Engineer: The binder covers a surface made mostly of beta strands on the target, a DUF4440 domain-containing protein from Halomonas.

The target sequence is MSPRASESRRPLFRLFSLRSDNADELFFVNDTDETLAHVAAFTGGFITADDDALSLEGANLVYHDVCPGEGVKVEAFDGYYDLDYVFQLSFEVACGQGTWRILTRAQKGSIAAQELLWDDGSPGRHVNASLRSG

The starting binder is MLREEVERRAARQGAPPREIRTPDATFLAFEDDEDGPRLFYLRPERIAFRLPPGASLEEVERLAERLGAALAARR

Predicted structure:
């Protein structure tokens, strides 16, 4: 019995969220069968309140040799303090085919768990993804 | 697969990984020379976790407890 072709899709990269009393922690997960040479994460953001628009820059985090099945912490969100902030994450993911650049949609308060890239090359919902050879 | 990778890295550094048992899961913690402590979840086919460089082993242990509780709550 052969598997159905429509059942072969699986995520390559996704975000996993872990809730705590003080914050939601967010992890980039490598669902591929290969080790990623690096995963670089960038957090952009701004506040939508009337007084000031602020650009939140999270730490530029770079992880090397991210193993198959490994999640790496990329952000933490304060469930109460950050409610008025708009966040957007971008990732640079180096793999055997080149380098993916991935940008989530901007979201208020936090970035939720979601798929980033599927094995057919399509991005997750409202995600921009492009592969660069160099 | 994750267990093999943990064992390979531990053998390279000459130190066994540290086992962290929670009520809901067992994790292996391993400190990488370059990346600091890594947390490996042994429940099959789930996520291994890594904190940013400079994280302490105590932070990894607290993360393991939270992960164990969170995974149990989702079942």
């Amino acid at each position: 019995m052969s598997p159905r072709a429509s059942e072969s899709r699986r995520p390559l990269f996704r975000l996993f969220s872990l809730r705590s009393d003080n914050a939601d922690e967010l992890f980039f997960v490598n669902d591929t069968d290969e080790t990623l040479a690096h995963v670089a994460a960038f957090t952009g953001g701004f506040i939508t309140a009337d007084d000031d628009a602020l650009s939140l820059e999270g730490a530029n985090l770079v992880y090397h040799d991210v193993c198959p099945g490994e999640g790496v912490k990329v952000e933490a969100f304060d469930g109460y303090y950050d409610l008025d902030y708009v966040f957007q994450l971008s990732f640079e993911v180096a793999c055997g085919q080149g380098t993916w650049r991935i940008l989530t949609r901007a979201q208020k308060g936090s970035i939720a768990a979601q798929e980033l890239l599927w094995d057919d090359g399509s991005p997750g919902r409202h995600v921009n993804a492009s592969l660069r050879s160099g | 697969m994750l267990r093999e990778e943990v064992e390979r890295r531990a053998a390279r550094q000459g130190a066994p990984p540290r086992e962290i048992r929670t009520p809901d899961a067992t994790f292996l913690a391993f400190e990488d020379d370059e990346d600091g402590p890594r947390l490996f979840y042994l429940r099959p086919e789930r996520i291994a976790f890594r904190l940013p460089p400079g994280a302490s082993l105590e932070e990894v242990e607290r993360l393991a407890e939270r992960l164990g509780a969170a995974l149990a709550a989702r079942r």

How do they meet?

Analyst: All structures and binding outcomes here are computed predictions, not measurements. The binder's fourth strand pairs with the target's strand around Gly71 and Lys73. Its second helix lies over the target's Phe16, Leu18 and Phe27. Each variant is compared with the parent sequence, the best design up to that point.

Engineer: Is the P52Y variant predicted to bind the target more strongly?

Analyst: No, it is predicted to bind more weakly. The binder's Pro52, in the loop after the fourth strand, rests against the target's Leu61 and Lys73. With tyrosine, the complex has no reliable modelled arrangement. Proline's compact ring restrains the backbone, and a large aromatic residue may lose both that restraint and the fit.

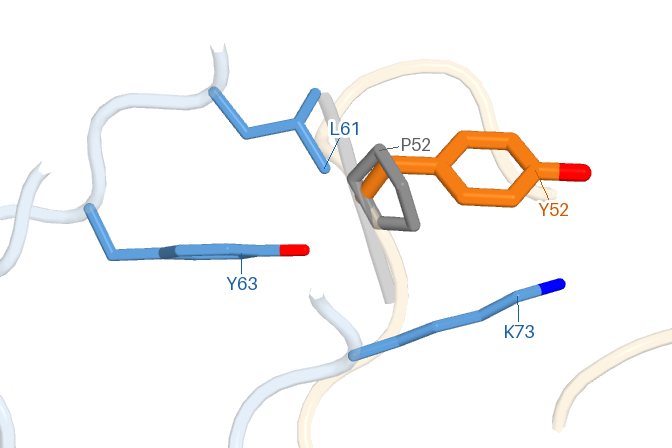
P52Y near the target's Leu61, Tyr63 and Lys73, with the old side chain in gray, the new one in orange and target residues in blue. Only one of the repeated predictions is pictured each time, with dashes for its possible hydrogen bonds; the discussion ignores those that don't recur across predictions.

Engineer: How do R50Y and L51V together affect recognition of the target?

Analyst: Predicted recognition suffers badly. Both sit in the binder's fourth strand. Arg50 lies against the target's Tyr63, Glu70 and Val72, forms a salt bridge with Glu70, and hydrogen bonds to the backbone of His64 and Asp65. Its own backbone pairs with Gly71 and Lys73, and Leu51 also touches Lys73. The variant cannot be placed with confidence. Losing arginine's charge is a plausible cause, but the edits are not separated.

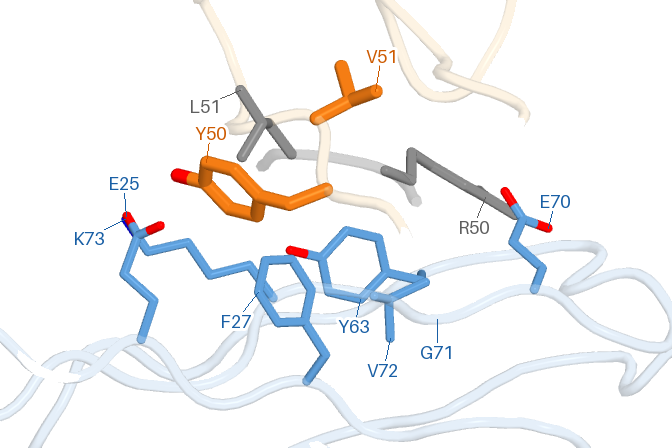
R50Y and L51V laid onto the earlier design's pose, near the target's Tyr63, Glu70, Val72 and Lys73.

Engineer: Determine whether binding rises after A70F.

Analyst: Yes, predicted binding rises. The binder's Ala70, in the second helix, only grazes the target's Leu18. Phenylalanine reaches both Leu18 and Phe16, probably burying hydrophobic surface that a methyl group leaves uncovered. A70F joins the parent sequence.

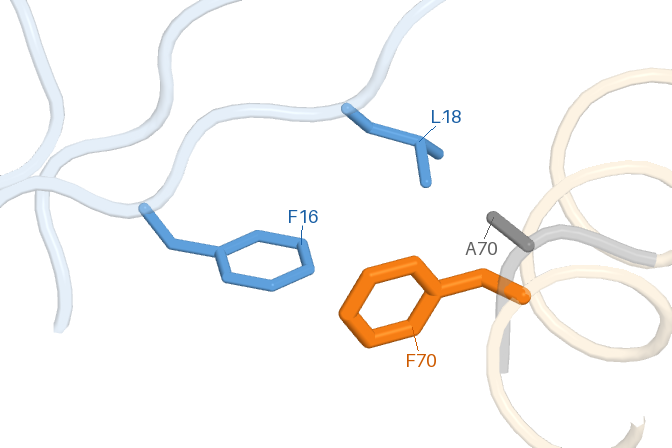
A70F beside the target's Phe16 and Leu18.

Engineer: Is it true that R43G with E45D would leave binding unaffected?

Analyst: No, binding is expected to rise, and both edits are kept. These binder loop positions make no lasting contact with the target before or after. Elsewhere, the binder's Ala48 stops leaning on the target's Glu70. The contacts do not explain the gain, and neither edit can take the credit alone.

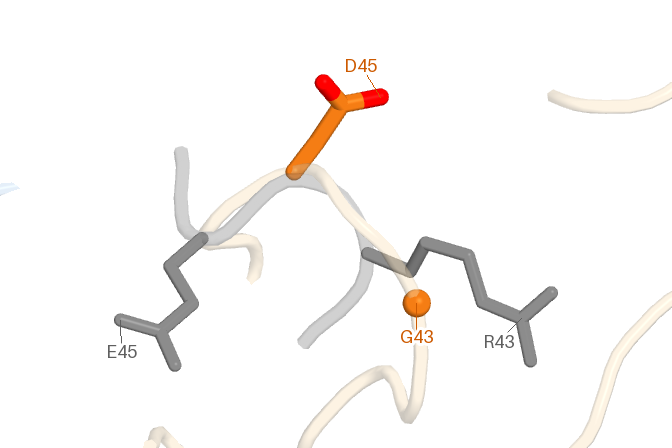
R43G and E45D, with no target residue close enough to be drawn.

Engineer: Is the R66F variant predicted to bind more strongly?

Analyst: No, it is predicted to bind much more weakly. The binder's Arg66, in the second helix, lies against the target's Leu18 and Ser20 and forms a salt bridge with Glu25. Phenylalanine keeps the packing but cannot pair with the acid. This suggests that the rim of the hydrophobic patch suits a charged side chain better than another ring.

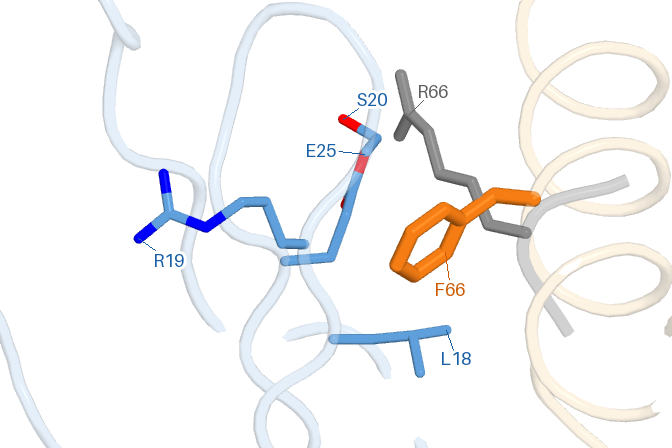
R66F near the target's Leu18, Ser20 and Glu25.

Engineer: What do L51F and P52D together do to recognition?

Analyst: Recognition suffers severely in the prediction. In the parent sequence, Leu51 and Pro52 both meet the target's Lys73, and Pro52 also meets Leu61. The variant has no dependable binding arrangement. Extra bulk at the strand's end or a charge replacing proline could disturb that fit, and either edit might be responsible.

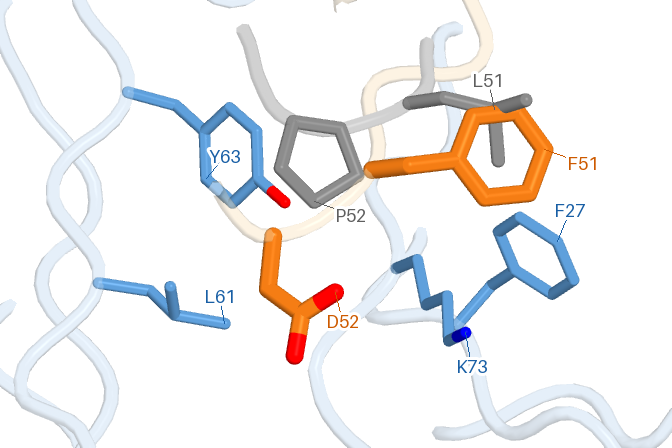
L51F and P52D near the target's Phe27, Leu61, Tyr63 and Lys73.

Engineer: Determine whether binding rises after D35E.

Analyst: Yes, it rises in the prediction. The binder's Asp35, in the third strand, has no stable target contact. Glutamate settles against the target's His64 and hydrogen bonds to both its side chain and its backbone. The binder's Arg38 also gains a hydrogen bond to the target's Asp65 backbone. One extra methylene apparently brings the carboxylate within reach, and D35E is carried forward.

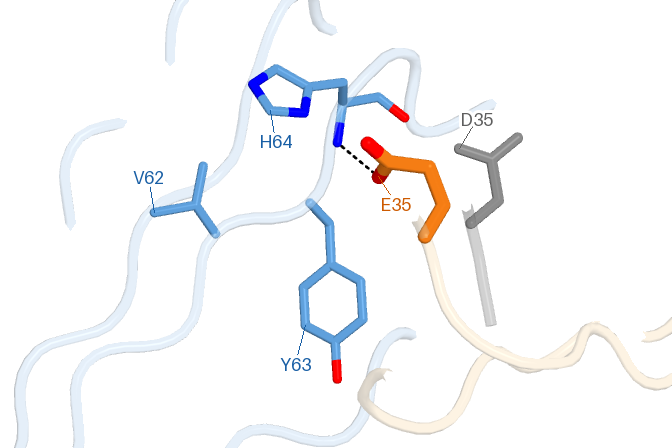
D35E beside the target's Val62, Tyr63 and His64.

Engineer: Is it true that E65A would leave binding unaffected?

Analyst: Yes, predicted binding is essentially unaffected. Neither glutamate nor alanine at this position in the binder's second helix engages the target consistently. Both suit a helix, so there is probably little to gain or lose. The parent sequence keeps Glu65.

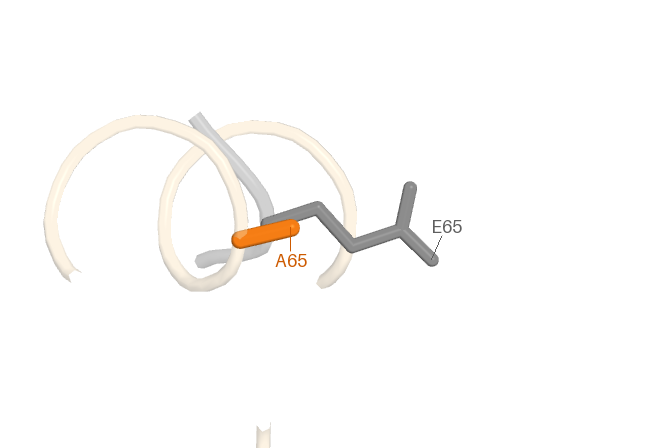
E65A, with no target residue near enough to be drawn.

Engineer: Is the variant with R46Y and L67E predicted to bind more strongly?

Analyst: No, its predicted binding is far weaker. The binder's Arg46, in a loop, just brushes the target's Gly69, while Leu67 in the second helix rests on the target's Leu18. No trustworthy complex emerges for the variant. Putting a carboxylate against a hydrophobic patch is likely to be costly, though R46Y may contribute too.

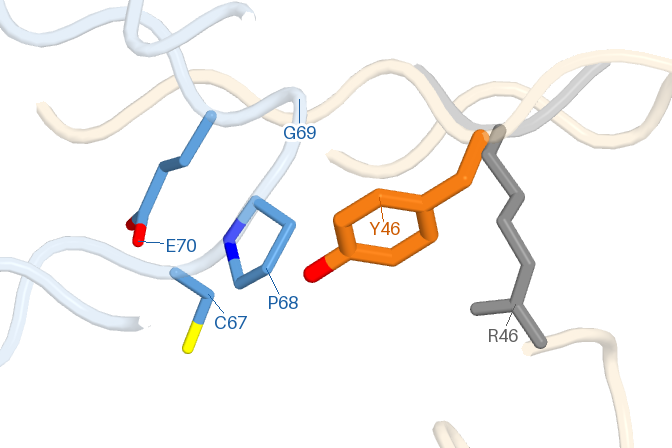
R46Y near the target's Cys67, Pro68, Gly69 and Glu70.

Engineer: How does R50K affect recognition?

Analyst: Modelled recognition suffers greatly. Lysine retains the strand pairing, the packing and the hydrogen bond to the target's His64 backbone. It loses the salt bridge with the target's Glu70 and the bond to the Asp65 backbone. The binder's Glu35 also loses its bond to the His64 side chain, and Arg38 its bond to Asp65. Positive charge alone seems insufficient: arginine's broad guanidinium group can serve several partners at once, which lysine's amine apparently cannot do here.

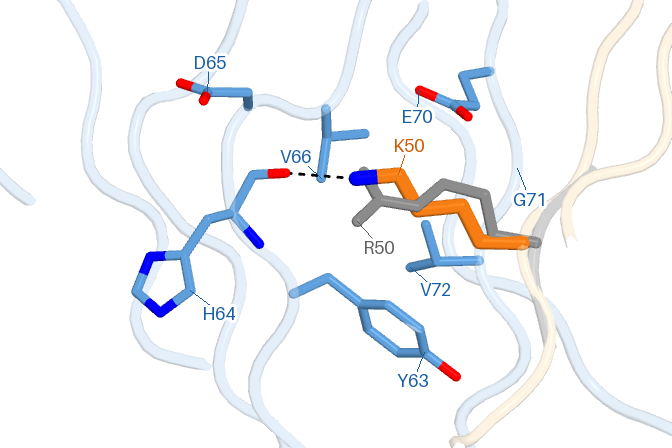
R50K among the target's Tyr63, His64, Asp65, Glu70 and Val72.

Engineer: Determine whether binding rises after E35F with A48V.

Analyst: No, predicted binding falls sharply. The binder's Phe35 touches the target's Asp65, giving up all of glutamate's contacts with His64, and Arg38 loses its bond to the Asp65 backbone. In the fourth strand, Val48 keeps alanine's backbone pairing with the target's Gly71 and adds contact with Glu70. The lost hydrogen bonds may explain the fall, but valine's share is unknown.

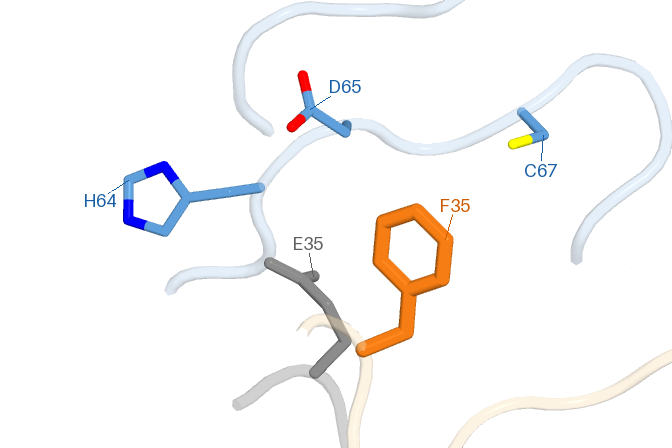
E35F near the target's His64, Asp65 and Cys67, with the old binder laid onto the new pose.

Engineer: Is it true that F70W would leave binding unaffected?

Analyst: Yes, the predicted binding is about the same. Tryptophan covers the target's Phe16 and Leu18 just as phenylalanine does, and the binder's Leu2 picks up a contact with the target's Cys67. The patch seems to accept either aromatic side chain without rewarding the larger one. Phe70 stays in the binder.

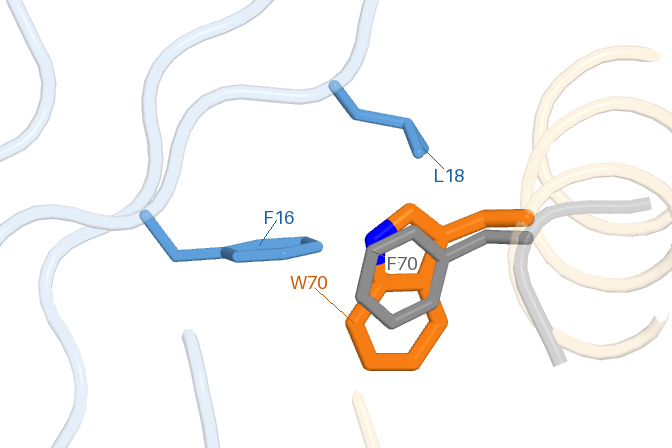
F70W beside the target's Phe16 and Leu18.

Engineer: Is the R50E variant predicted to bind more strongly?

Analyst: No, it is predicted to bind far more weakly, and its position on the target becomes uncertain. Glutamate would put a negative charge near the target's Glu70, arginine's salt bridge partner, and could not donate hydrogen bonds to the His64 and Asp65 backbone. Together with R50K, this points to a need for arginine's shape as well as its charge.

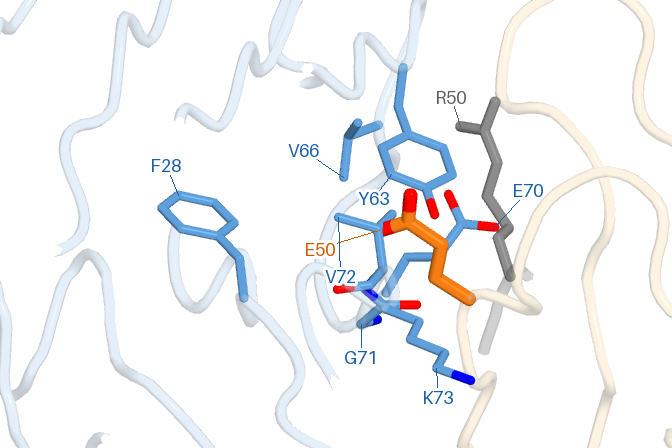
R50E laid onto the earlier design's pose, near the target's Tyr63, Val66, Glu70 and Val72.

Engineer: What effect does Q13V have on recognition?

Analyst: Predicted recognition improves, so Q13V enters the parent sequence. Neither glutamine nor valine at this position in the binder's first helix holds a contact with the target, leaving the gain unexplained. The binder's Arg38 even loses its bond to the target's Asp65 backbone, which suggests that this bond is dispensable.

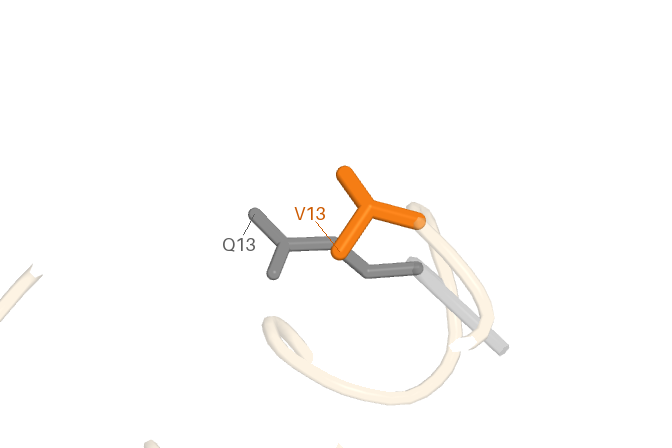
Q13V, with no target residue close enough to be drawn.

Engineer: Determine whether binding rises after A48R with F49K.

Analyst: No, it falls steeply in the prediction. In the binder's fourth strand, Ala48 pairs with the backbone of the target's Gly71, and Phe49 nestles against Phe16, Phe27 and Gly71. The variant finds no convincing placement. Replacing a ring with a charge amid the target's aromatic residues is a likely cause, although arginine at 48 may also interfere.

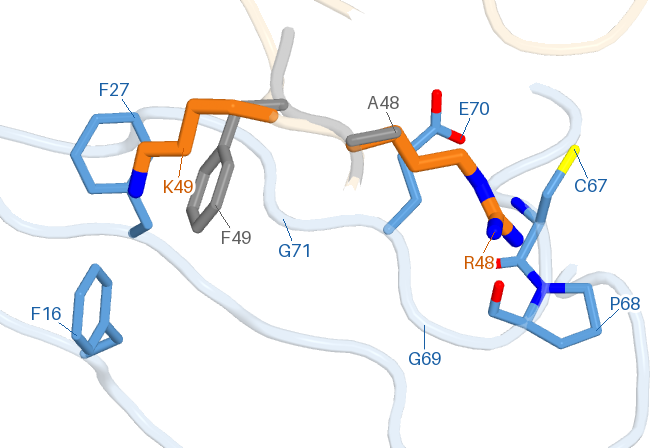
A48R and F49K laid onto the earlier design's pose, near the target's Phe16, Phe27, Glu70 and Gly71.

Engineer: Is it true that L51W would leave binding unaffected?

Analyst: No, binding is expected to drop a great deal. Tryptophan keeps leucine's contact with the target's Lys73 and adds Phe27. The binder's Leu63 now touches the target's Glu25, and its Glu59 forms a salt bridge with Lys73 but also approaches the like-charged Glu25. Meanwhile, the binder's Glu35 loses His64 entirely. The bulky ring may shift the binder, costing more than the new contacts return.

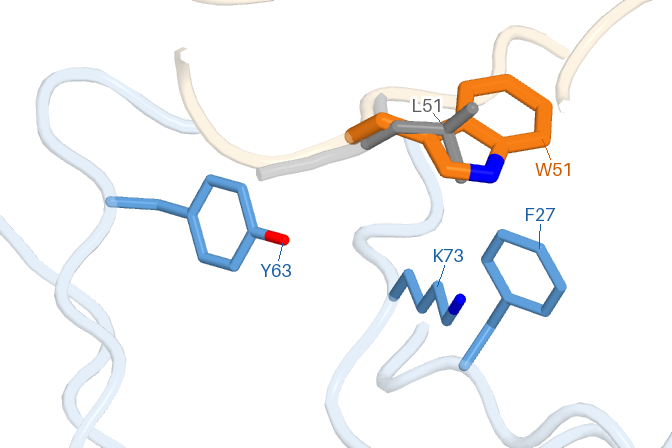
L51W near the target's Phe27, Tyr63 and Lys73.

Engineer: Which design comes out best overall?

Analyst: The one carrying Q13V, D35E, R43G, E45D and A70F. It is predicted to bind far better than the starting binder, with a confidently modelled interface.

Its sequence is MLREEVERRAARVGAPPREIRTPDATFLAFEDDEEGPRLFYLGPDRIAFRLPPGASLEEVERLAERLGAFLAARR

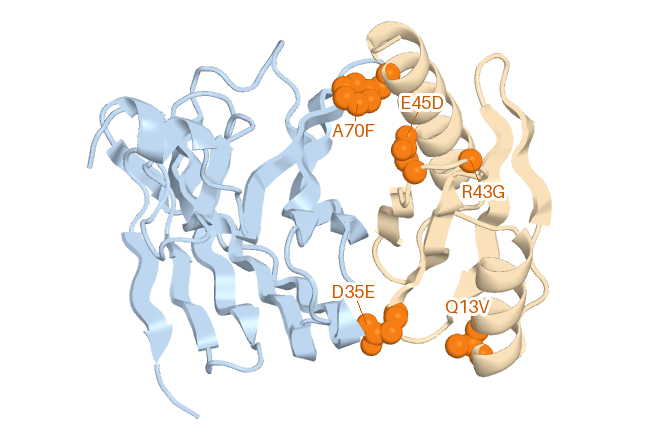
The whole final complex, with the target in pale blue, the binder in pale orange and the side chains that differ from the start as orange spheres.

Engineer: What does this target want from a binder?

Analyst: The predictions favor a strand at binder positions 48 to 51 that pairs with the target's Gly71 and Lys73. At its centre they favor Arg50, linking the target's Glu70 to the backbone of His64 and Asp65. Nearby, glutamate at binder position 35 reaches His64 where aspartate does not.

They also favor hydrophobic cover for the target's Phe16, Leu18 and Phe27, supplied by the binder's Phe49, Leu63, Leu67 and an aromatic residue at 70. Leu51 and Pro52 fit the strand's end by the target's Lys73. Arginine is preferred to phenylalanine at binder position 66, although its salt bridge is not among the final design's contacts.

The predictions argue against replacing Arg50, even with lysine, and against large aromatic residues at 51 or 52. Charges at 49 or 67 also look unfavorable, though that evidence comes only from paired edits.